# Side-chain requirements at a nanobody interface with precorrin-2 dehydrogenase

A surface that mixes exposed hydrocarbon with carboxylates poses a chemical problem: a binder must cover the nonpolar groups without leaving buried charges short of partners. This site on precorrin-2 dehydrogenase from *Paenibacillus* is such a surface, formed by helices and adjoining strands and loops. All structures and binding outcomes here were computed rather than measured, and may be mistaken.

Target sequence: MEKNASNGYYPVALKMAGKRCLVAGGGKVAERKLMGLLEAGADRVVLISPAVTEAIQKLSDIGAIEWLPRACSVKSDLSGAWLVIAATNDRELNAAIAEEAERLGILSNIADDYERGSFITPSVIRKGRLLISVTATGASPVFAKAVSRELESRYGQRYADALERLNELRRLAQEKIEDRMLKEKVLRLAADECLTMKHSMGHAEDWLHRLIDRTKGGLQDEQQQQ

Starting nanobody (VHH): QLQLQESGPGLVKPSETLSLTCTVSGGAINFPVFIYGWIRQPPGKGLEWIGHILGNGIRDYNPSLENRVTISVDTSKNQFSLKLSSVTAADTAVYYCARGLRKRGPLTKGDVRGQGTLVTVSS

This is the structural model for those sequences.
């Protein structure tokens, strides 16, 4: 089968709760892909492989996933899956999964051939509500990994904490501020404080009041200068 | 074997902040599939979910308590904590720290939990 000369990719963040996900394979590659699904919130995962790593076994033992200890049957196992990851050590099995997934319209990632299947898994950085993904679309995994390491170094845990407070602040602002323009300026100022490494201490309501005061003070200053 | 142990003062004065720490032993705190948090049992009543924390700082709190609750994690000490502000006598309870599966939702009595610690709110 000839490869396309180029592929377009539409970057998305998929909601994973409730989606039936199938992982074919039980080695280290399958383990990595499985952990990526679980970090994304996948809660209906079936993994099919004759043997699995100790980590996958433990996930099955606690009920985080369902492990079927056998080889994947392409004709029967894909039915009803929303997404499939083919990560076996059998290249022909992986290719057959890709073909069947395409025929059934199932989202598919083929671990040993990114040209096959319908989606790729980028390098991912998760810092709370902050999600950064990096892909070079197959051009250079080394380059993509280097960019990811730089981004992870730059965006540390404090951004996760900041986003939790910003989320809380947005809820309060929606509840307590009726003026759309004031609300937008307050939320912009809050984000600016977090991005400039300033850390608001204390309760979100106190932070909201301070931001409102700063916004009104700035408006008065601007009016006086005109 | 994973073990959770509550620690902190057993007596807290009204209007002050209740502060508890849960130390996890027998395994590192593992956030991809687990949630870590707190439940309590007031005298003569059933268990009440307080809240939990997911990996990297995402939190989910009982709406009835959310304005008074902060849950945090320190992975370097393998600990997570509870702060409950502005306590009253109604906050007297046995407090349990717990680990649950993310996919099951809020922590319940069936999750892995500590032995519990009684916190009394009294003058």
């Amino acid at each position: 089968m000839e490869k396309n000369a180029s592929n377009g990719y539409y970057p998305v963040a998929l909601k994973m709760a409730g989606k039936r996900c199938l992982v074919a394979g039980g080695g280290k590659v399958a383990e990595r892909k499985l952990m990526g699904l679980l970090e994304a919130g996948a809660d209906r995962v079936v993994l099919i492989s004759p043997a699995v790593t100790e980590a996958i076994q433990k996930l099955s033992d606690i009920g985080a996933i369902e492990w079927l200890p056998r080889a994947c049957s392409v004709k029967s196992d894909l039915s009803g899956a929303w997404l499939v990851i083919a990560a076996t050590n059998d290249r022909e099995l992986n290719a057959a999964i890709a073909e069947e997934a395409e025929r059934l319209g199932i989202l598919s990632n083929i671990a040993d051939d990114y040209e096959r299947g319908s989606f790729i898994t980028p390098s991912v950085i998760r810092k709370g509500r902050l999600l950064i993904s990096v892909t070079a679309t197959g051009a250079s995994p080394v380059f993509a990994k280097a960019v990811s390491r730089e981004l992870e170094s730059r965006y540390g845990q404090r951004y996760a904490d900041a986003l939790e407070r910003l989320n809380e602040l947005r809820r309060l602002a929606q509840e307590k501020i009726e003026d759309r323009m004031l609300k937008e300026k307050v939320l912009r100022l809050a984000a600016d404080e977090c991005l400039t490494m300033k850390h608001s201490m204390g309760h979100a309501e106190d932070w909201l009041h301070r931001l409102i005061d700063r916004t009104k003070g700035g408006l008065q200053d601007e009016q006086q200068q005109q | 074997q994973l073990q959770l142990q509550e620690s902190g003062p057993g007596l807290v004065k009204p209007s002050e902040t209740l502060s508890l720490t849960c130390t996890v032993s027998g395994g590192a705190i593992n956030f991809p599939v687990f949630i870590y948090g707190w439940i309590r049992q007031p005298p003569g009543k059933g268990l009440e979910w307080i809240g939990h924390i997911l990996g990297n700082g995402i939190r989910d709190y009982n709406p009835s308590l959310e304005n008074r609750v902060t849950i945090s994690v320190d992975t370097s000490k393998n600990q997570f904590s509870l702060k409950l502000s502005s306590v009253t006598a109604a906050d007297t309870a046995v407090y349990y720290c717990a680990r649950g599966l993310r996919k099951r939702g809020p922590l319940t009595k069936g999750d892995v939990r500590g032995q519990g610690t009684l916190v009394t709110v009294s003058s």

Residues are numbered sequentially along each chain, not by an antibody scheme. Every substitution was in the binder, and each round was compared with the reference, the best design up to that point.

## CDR2 and the target's acidic residues

Round 1 made G55H in CDR2, where glycine had no steady target contact. The variant was a far better predicted binder and became the reference. His55 hydrogen-bonded to target Glu39, while binder Asn56 lost a backbone hydrogen bond to target Gln157. The imidazole probably helped by reaching a carboxylate that glycine could not.

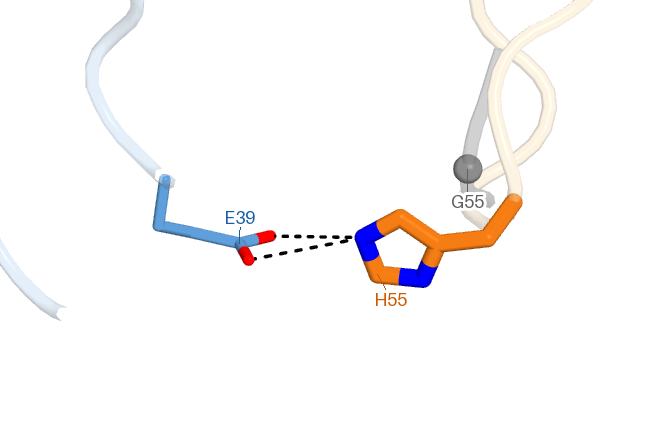
G55H beside target Glu39, with the old residue in gray, the new side chain in orange and target residues in blue. The close-ups each come from a single predicted structure, whose polar contacts are dashed; the text counts only contacts that most of the models share.

Round 2 combined A28S/R59T/K109E; of the original residues, only Arg59 held a steady contact, against target Glu164. Predicted binding was far poorer, and no reliable pose emerged. Removing a positive charge near an acidic helix may have contributed, although that change was not isolated.

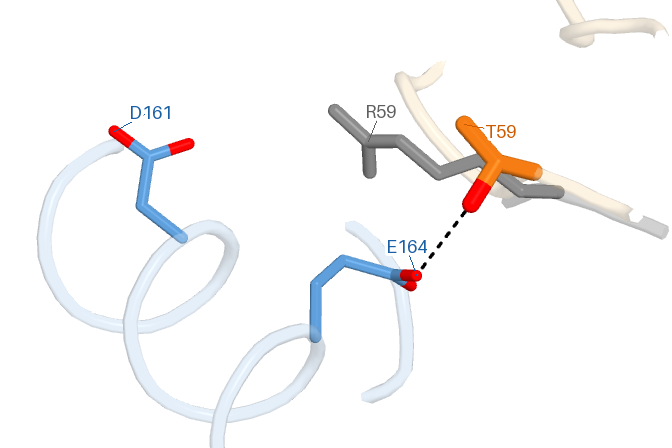
R59T near target Asp161 and Glu164.

In round 3, R59L/L101E/R102K again replaced Arg59, along with two CDR3 residues: Leu101, which rested on target Ile62, and Arg102, which grazed target Leu38, Glu39 and Gly41. This was a much poorer predicted binder that could not be placed with confidence. Losing a cation and putting a carboxylate beside isoleucine were both plausible costs.

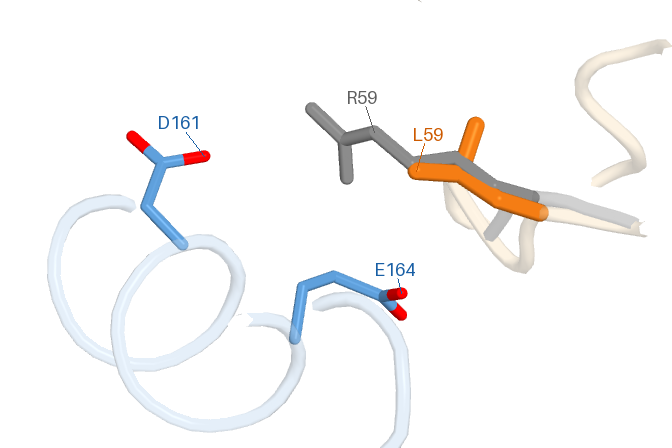
R59L near target Asp161 and Glu164, with the variant overlaid on the reference pose.

## CDR3, CDR1 and the nonpolar helical patch

Round 4 tested K103W. Binder Lys103 lay against target Asp43 and Ala64 and hydrogen-bonded to the backbone of Gly63. The result was a far poorer predicted binder with no dependable pose. A rigid, neutral indole probably could not reproduce the flexible reach and charged tip of lysine.

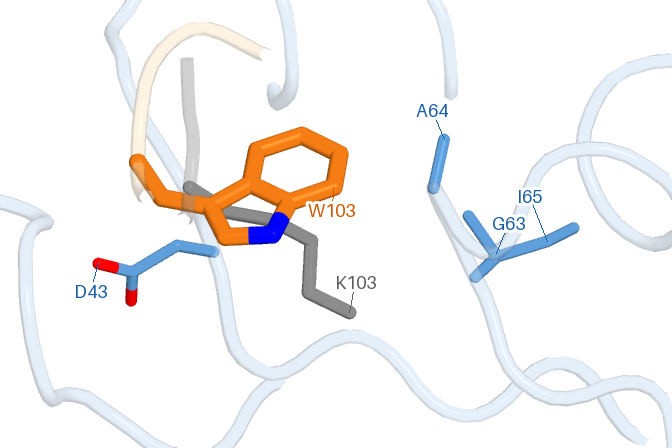
K103W among target Asp43, Gly63, Ala64 and Ile65.

Round 5 introduced P32K in CDR1, where proline sat against target Met35, Leu38 and Glu39. Predicted binding fell sharply, leaving the pose uncertain. Any attraction between lysine and Glu39 apparently failed to make up for the compact, rigid ring.

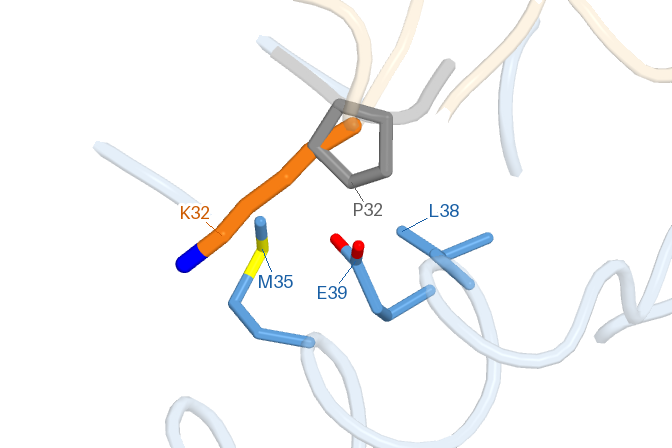
P32K near target Met35, Leu38 and Glu39, with the variant overlaid on the reference pose.

Round 6 made V33G/F34M/R102K. Binder Val33 had covered target Leu38, Leu59 and Ala64, Phe34 had met target Ile62, and Arg102 had made only glancing contacts. A much poorer predicted binder resulted, without a convincing pose. Glycine may have removed packing and loosened CDR1, but the three effects could not be separated.

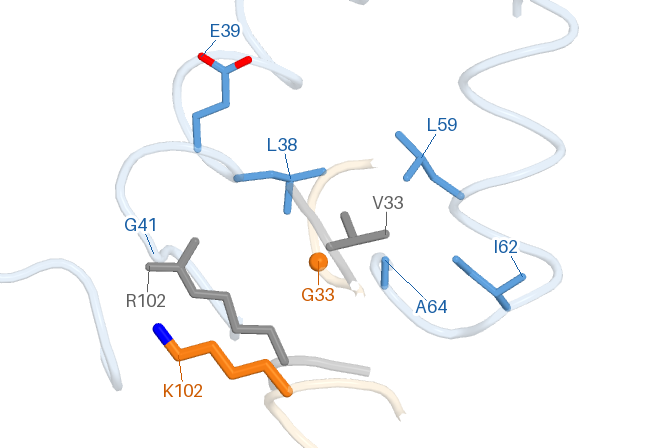
V33G and R102K with target Leu38, Glu39, Gly41, Leu59, Ile62 and Ala64.

## CDR2 beside target Gly128

Round 7 examined N56T, at an asparagine that brushed target Glu39, Gly128, Gln157 and Ala160. The variant was a comparable predicted binder, and the reference stayed. Threonine lightly touched the first three of these, consistent with an exchange between small polar residues that were only loosely engaged.

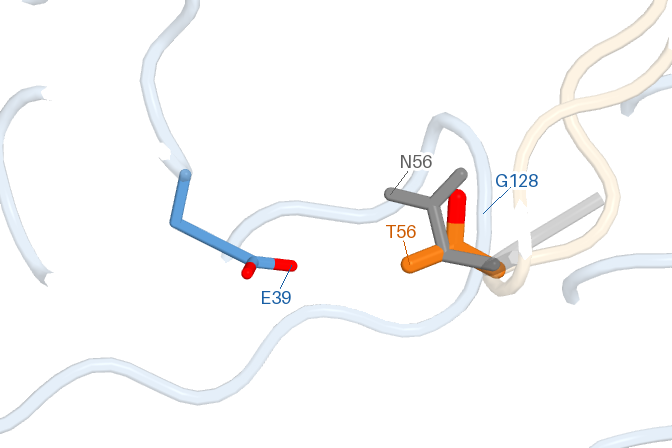
N56T beside target Glu39 and Gly128.

Round 8 combined A28S/F34W/G57A. Binder Ala28 had no steady contact, Phe34 lay on target Ile62, and Gly57 skimmed target Glu164. This better predicted binder became the reference, carrying all three substitutions forward. Ser28 remained unengaged, Trp34 kept the Ile62 contact, and Ala57 grazed target Gly128, Gln157 and Ala160. Binder Leu101 moved from target Ile62 to Ala64. A broader aromatic face or a stiffer CDR2 could explain the gain, but neither was tested alone.

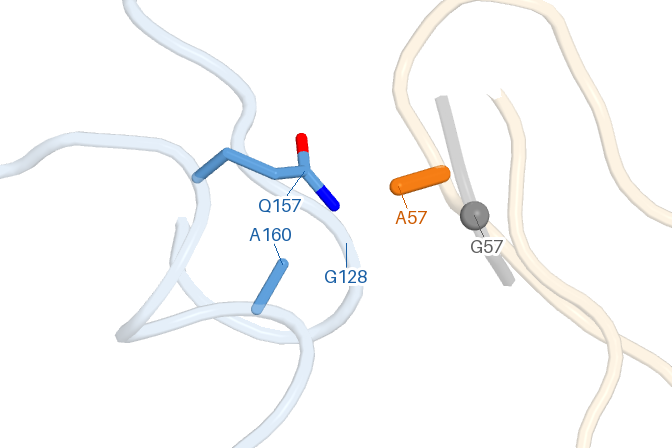
G57A near target Gly128, Gln157 and Ala160.

## CDR1 around target Met35 and Leu38

In round 9, P32M replaced the proline, then touching target Met35 and Glu39. The variant was a poorer predicted binder. Methionine contacted both residues and Leu38, and binder Arg102 reached target Gly41. However, binder Phe31 left target Met35 and Leu59, and His55 lost its bond to target Glu39. The flexible replacement seemed to fit locally at the expense of other contacts.

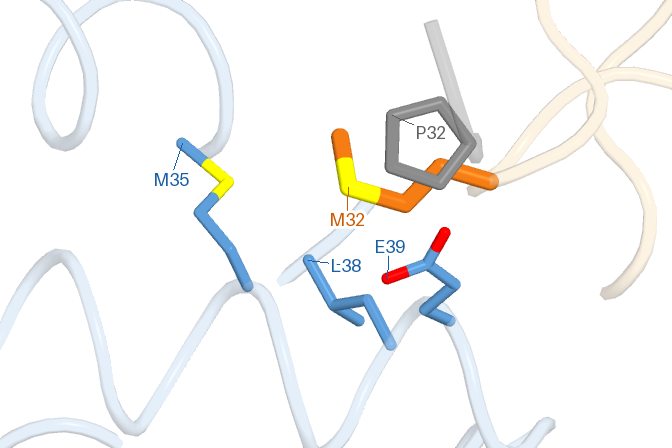
P32M against target Met35, Leu38 and Glu39.

Round 10 tested V33M/R59H/K103N. Binder Val33 touched target Leu38 and Ala64; Arg59 formed a salt bridge with target Asp161 and lay along Glu164; Lys103 engaged target Asp43, Gly63 and Ala64. Predicted binding was far poorer, with no trustworthy pose. Shortening two cationic side chains into largely neutral ones may have hurt, as may the longer residue at position 33.

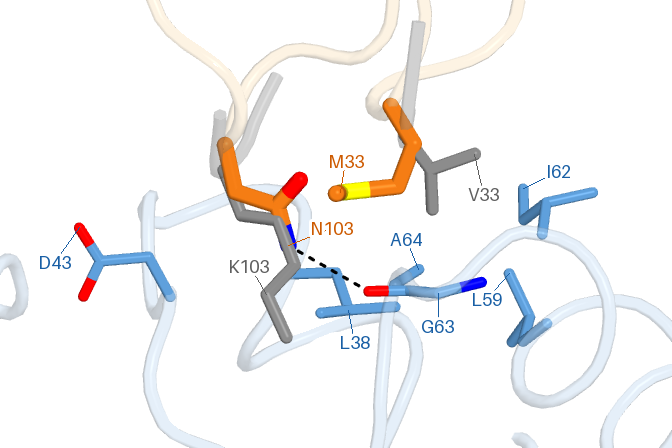
K103N and V33M with target Leu38, Asp43, Leu59, Ile62, Gly63 and Ala64.

Round 11 made V33I, adding one carbon to the side chain that met target Leu38 and Ala64. This gave a far poorer predicted binder whose placement was unresolved. The result suggested sensitivity to side-chain shape, although no contacts were available to establish a cause.

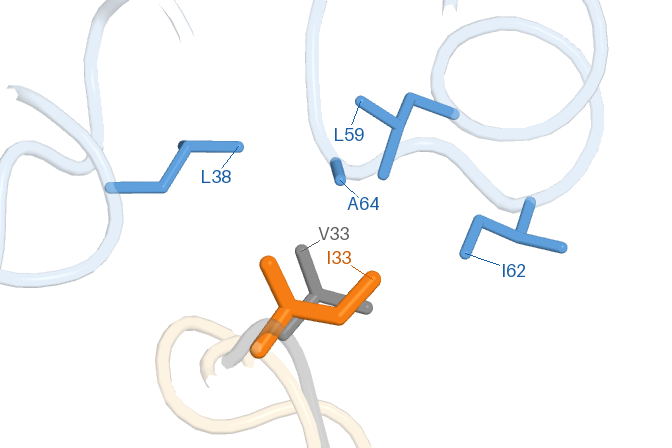
V33I among target Leu38, Leu59, Ile62 and Ala64.

## CDR1 and CDR2 around target Glu39

Round 12 introduced F31E/V33Y/N56G. Binder Phe31 had covered target Met35 and Leu59, and Val33 target Leu38 and Ala64. In this reference, Asn56 hydrogen-bonded to target Glu39, leaned on Arg126 and shared a backbone-to-backbone hydrogen bond with Gly128. The combination was a poorer predicted binder.

Glu31 and Gly56 made no steady contacts, whereas Tyr33 spread over target Met35, Leu59, Ile62 and Ala64, so a larger residue at position 33 could still yield a pose. Binder Ile58, Arg59 and Leu101 gained contacts with target Arg129, Glu164 and Ile62, respectively. However, binder His55 lost its hydrogen bond to target Glu39, and Arg102 lost those to the backbone of target Leu38 and Glu39. The losses probably outweighed the new packing.

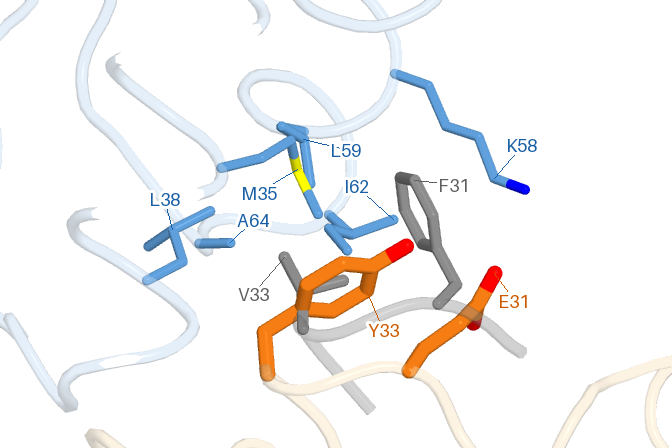
V33Y and F31E with target Met35, Leu38, Lys58, Leu59, Ile62 and Ala64.

Round 13 made N56L/A57Y/R104W, replacing the same asparagine, the alanine lightly touching target Gly128, Gln157 and Ala160, and an arginine grazing target Ile62. The outcome was a much poorer predicted binder, and the pose shifted. Tyr57 hydrogen-bonded to target Arg126 and the Glu39 backbone and pressed against Arg126 and Gly128, while Leu56 and Trp104 only brushed the target. Binder His55 traded target Glu39 for the Leu38 backbone, Ile58 left target Gly128, and Arg59 lost its salt bridge. Added bulk in CDR2 may have displaced the loop, though no single substitution could be blamed.

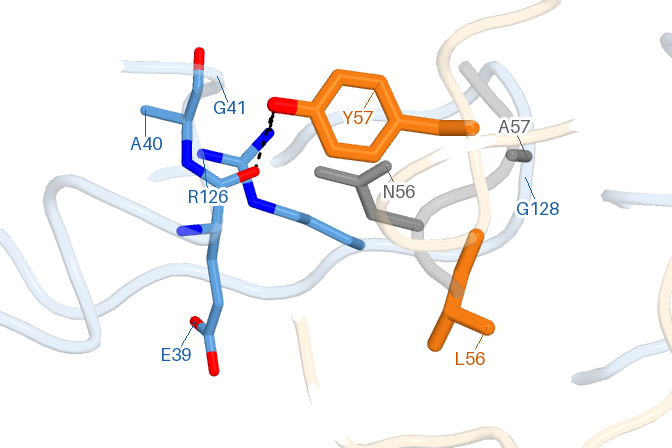
A57Y and N56L near target Glu39, Ala40, Gly41, Arg126 and Gly128, with the reference binder overlaid on the new pose.

Round 14 tested F31L, where phenylalanine lay on target Met35 and Leu59. The variant was a better predicted binder and became the reference. Leu31 made only slight contact with Met35, so the contacts did not explain the gain.

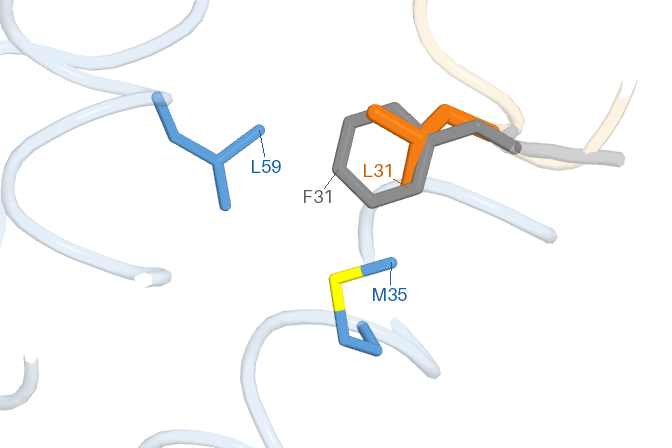
F31L near target Met35 and Leu59.

In round 15, P32V replaced the proline resting on target Met35, Leu38 and Glu39. Predicted binding was far poorer. Valine kept all three contacts and binder Asn56 gained one with target Arg126, but both His55 and Asn56 lost their hydrogen bonds to Glu39. Proline may have helped align that carboxylate with CDR2.

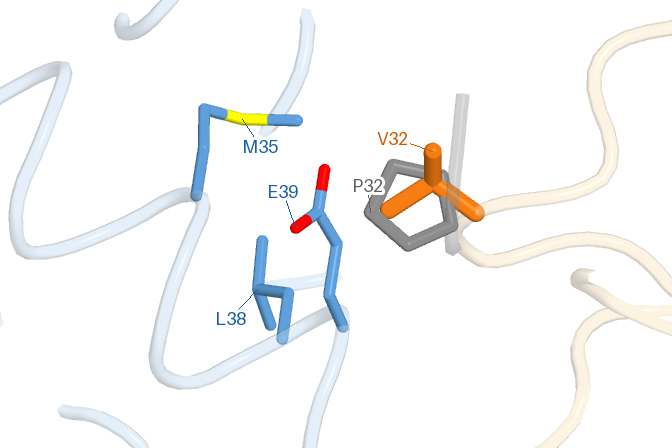
P32V against target Met35, Leu38 and Glu39.

Round 16 made P32F at the same proline, with the same three target neighbors. It too was a far poorer predicted binder. Phenylalanine preserved the local packing, and binder His55 and Leu101 gained contacts with target Glu39 and Gly63, respectively. Binder Asn56 nevertheless lost its bond to Glu39, and Arg59 its packing against target Glu164. Across all four replacements, proline's geometry appeared to matter more than nonpolar contact alone.

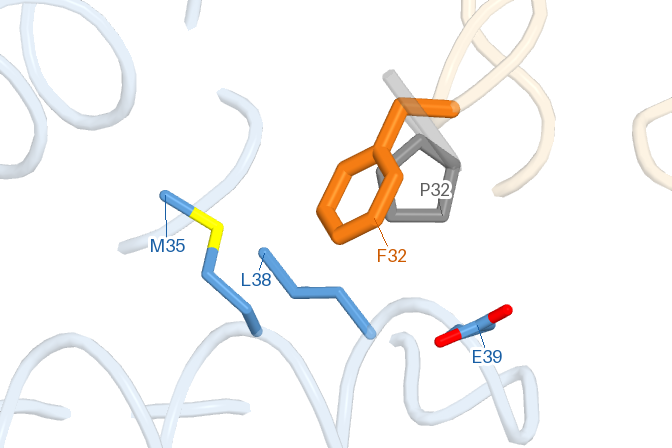
P32F against target Met35, Leu38 and Glu39.

## The interface as a whole

The best design came from round 14 and carried A28S/F31L/F34W/G55H/G57A. It was a far better predicted binder than the start, with an interface modelled at moderate confidence.

Final sequence: QLQLQESGPGLVKPSETLSLTCTVSGGSINLPVWIYGWIRQPPGKGLEWIGHILHNAIRDYNPSLENRVTISVDTSKNQFSLKLSSVTAADTAVYYCARGLRKRGPLTKGDVRGQGTLVTVSS

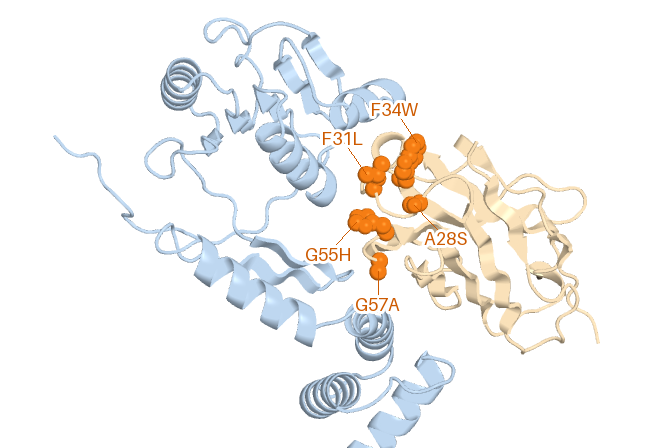
The final complex, with the target in pale blue, the binder in pale orange and side chains that differ from the start as orange spheres.

The predictions favored a closely fitted nonpolar CDR1: Pro32 on target Met35, Leu38 and Glu39, Val33 on target Leu38, Leu59 and Ala64, and an aromatic residue at position 34 on target Ile62. Leucine was preferred to phenylalanine at position 31.

Around this patch they favored hydrogen-bond donors and long cationic side chains. Binder His55 and Asn56 shared target Glu39, Asn56 and Ile58 met target Gly128, and Arg59 paired with target Asp161. Binder Arg102 and Lys103 bonded to the target backbone at Leu38 and Gly63, respectively. Framework Glu66 and Ser86 contacted target Arg171 and His203 but were never varied.

The predictions disfavored replacing Pro32, even the small change from Val33 to isoleucine, and tryptophan at position 103. Less directly, combined substitutions argued against removing Arg59, crowding positions 56 and 57, or placing carboxylates against the nonpolar patch. Extra packing was not favored when it came at the cost of hydrogen bonds to target Glu39.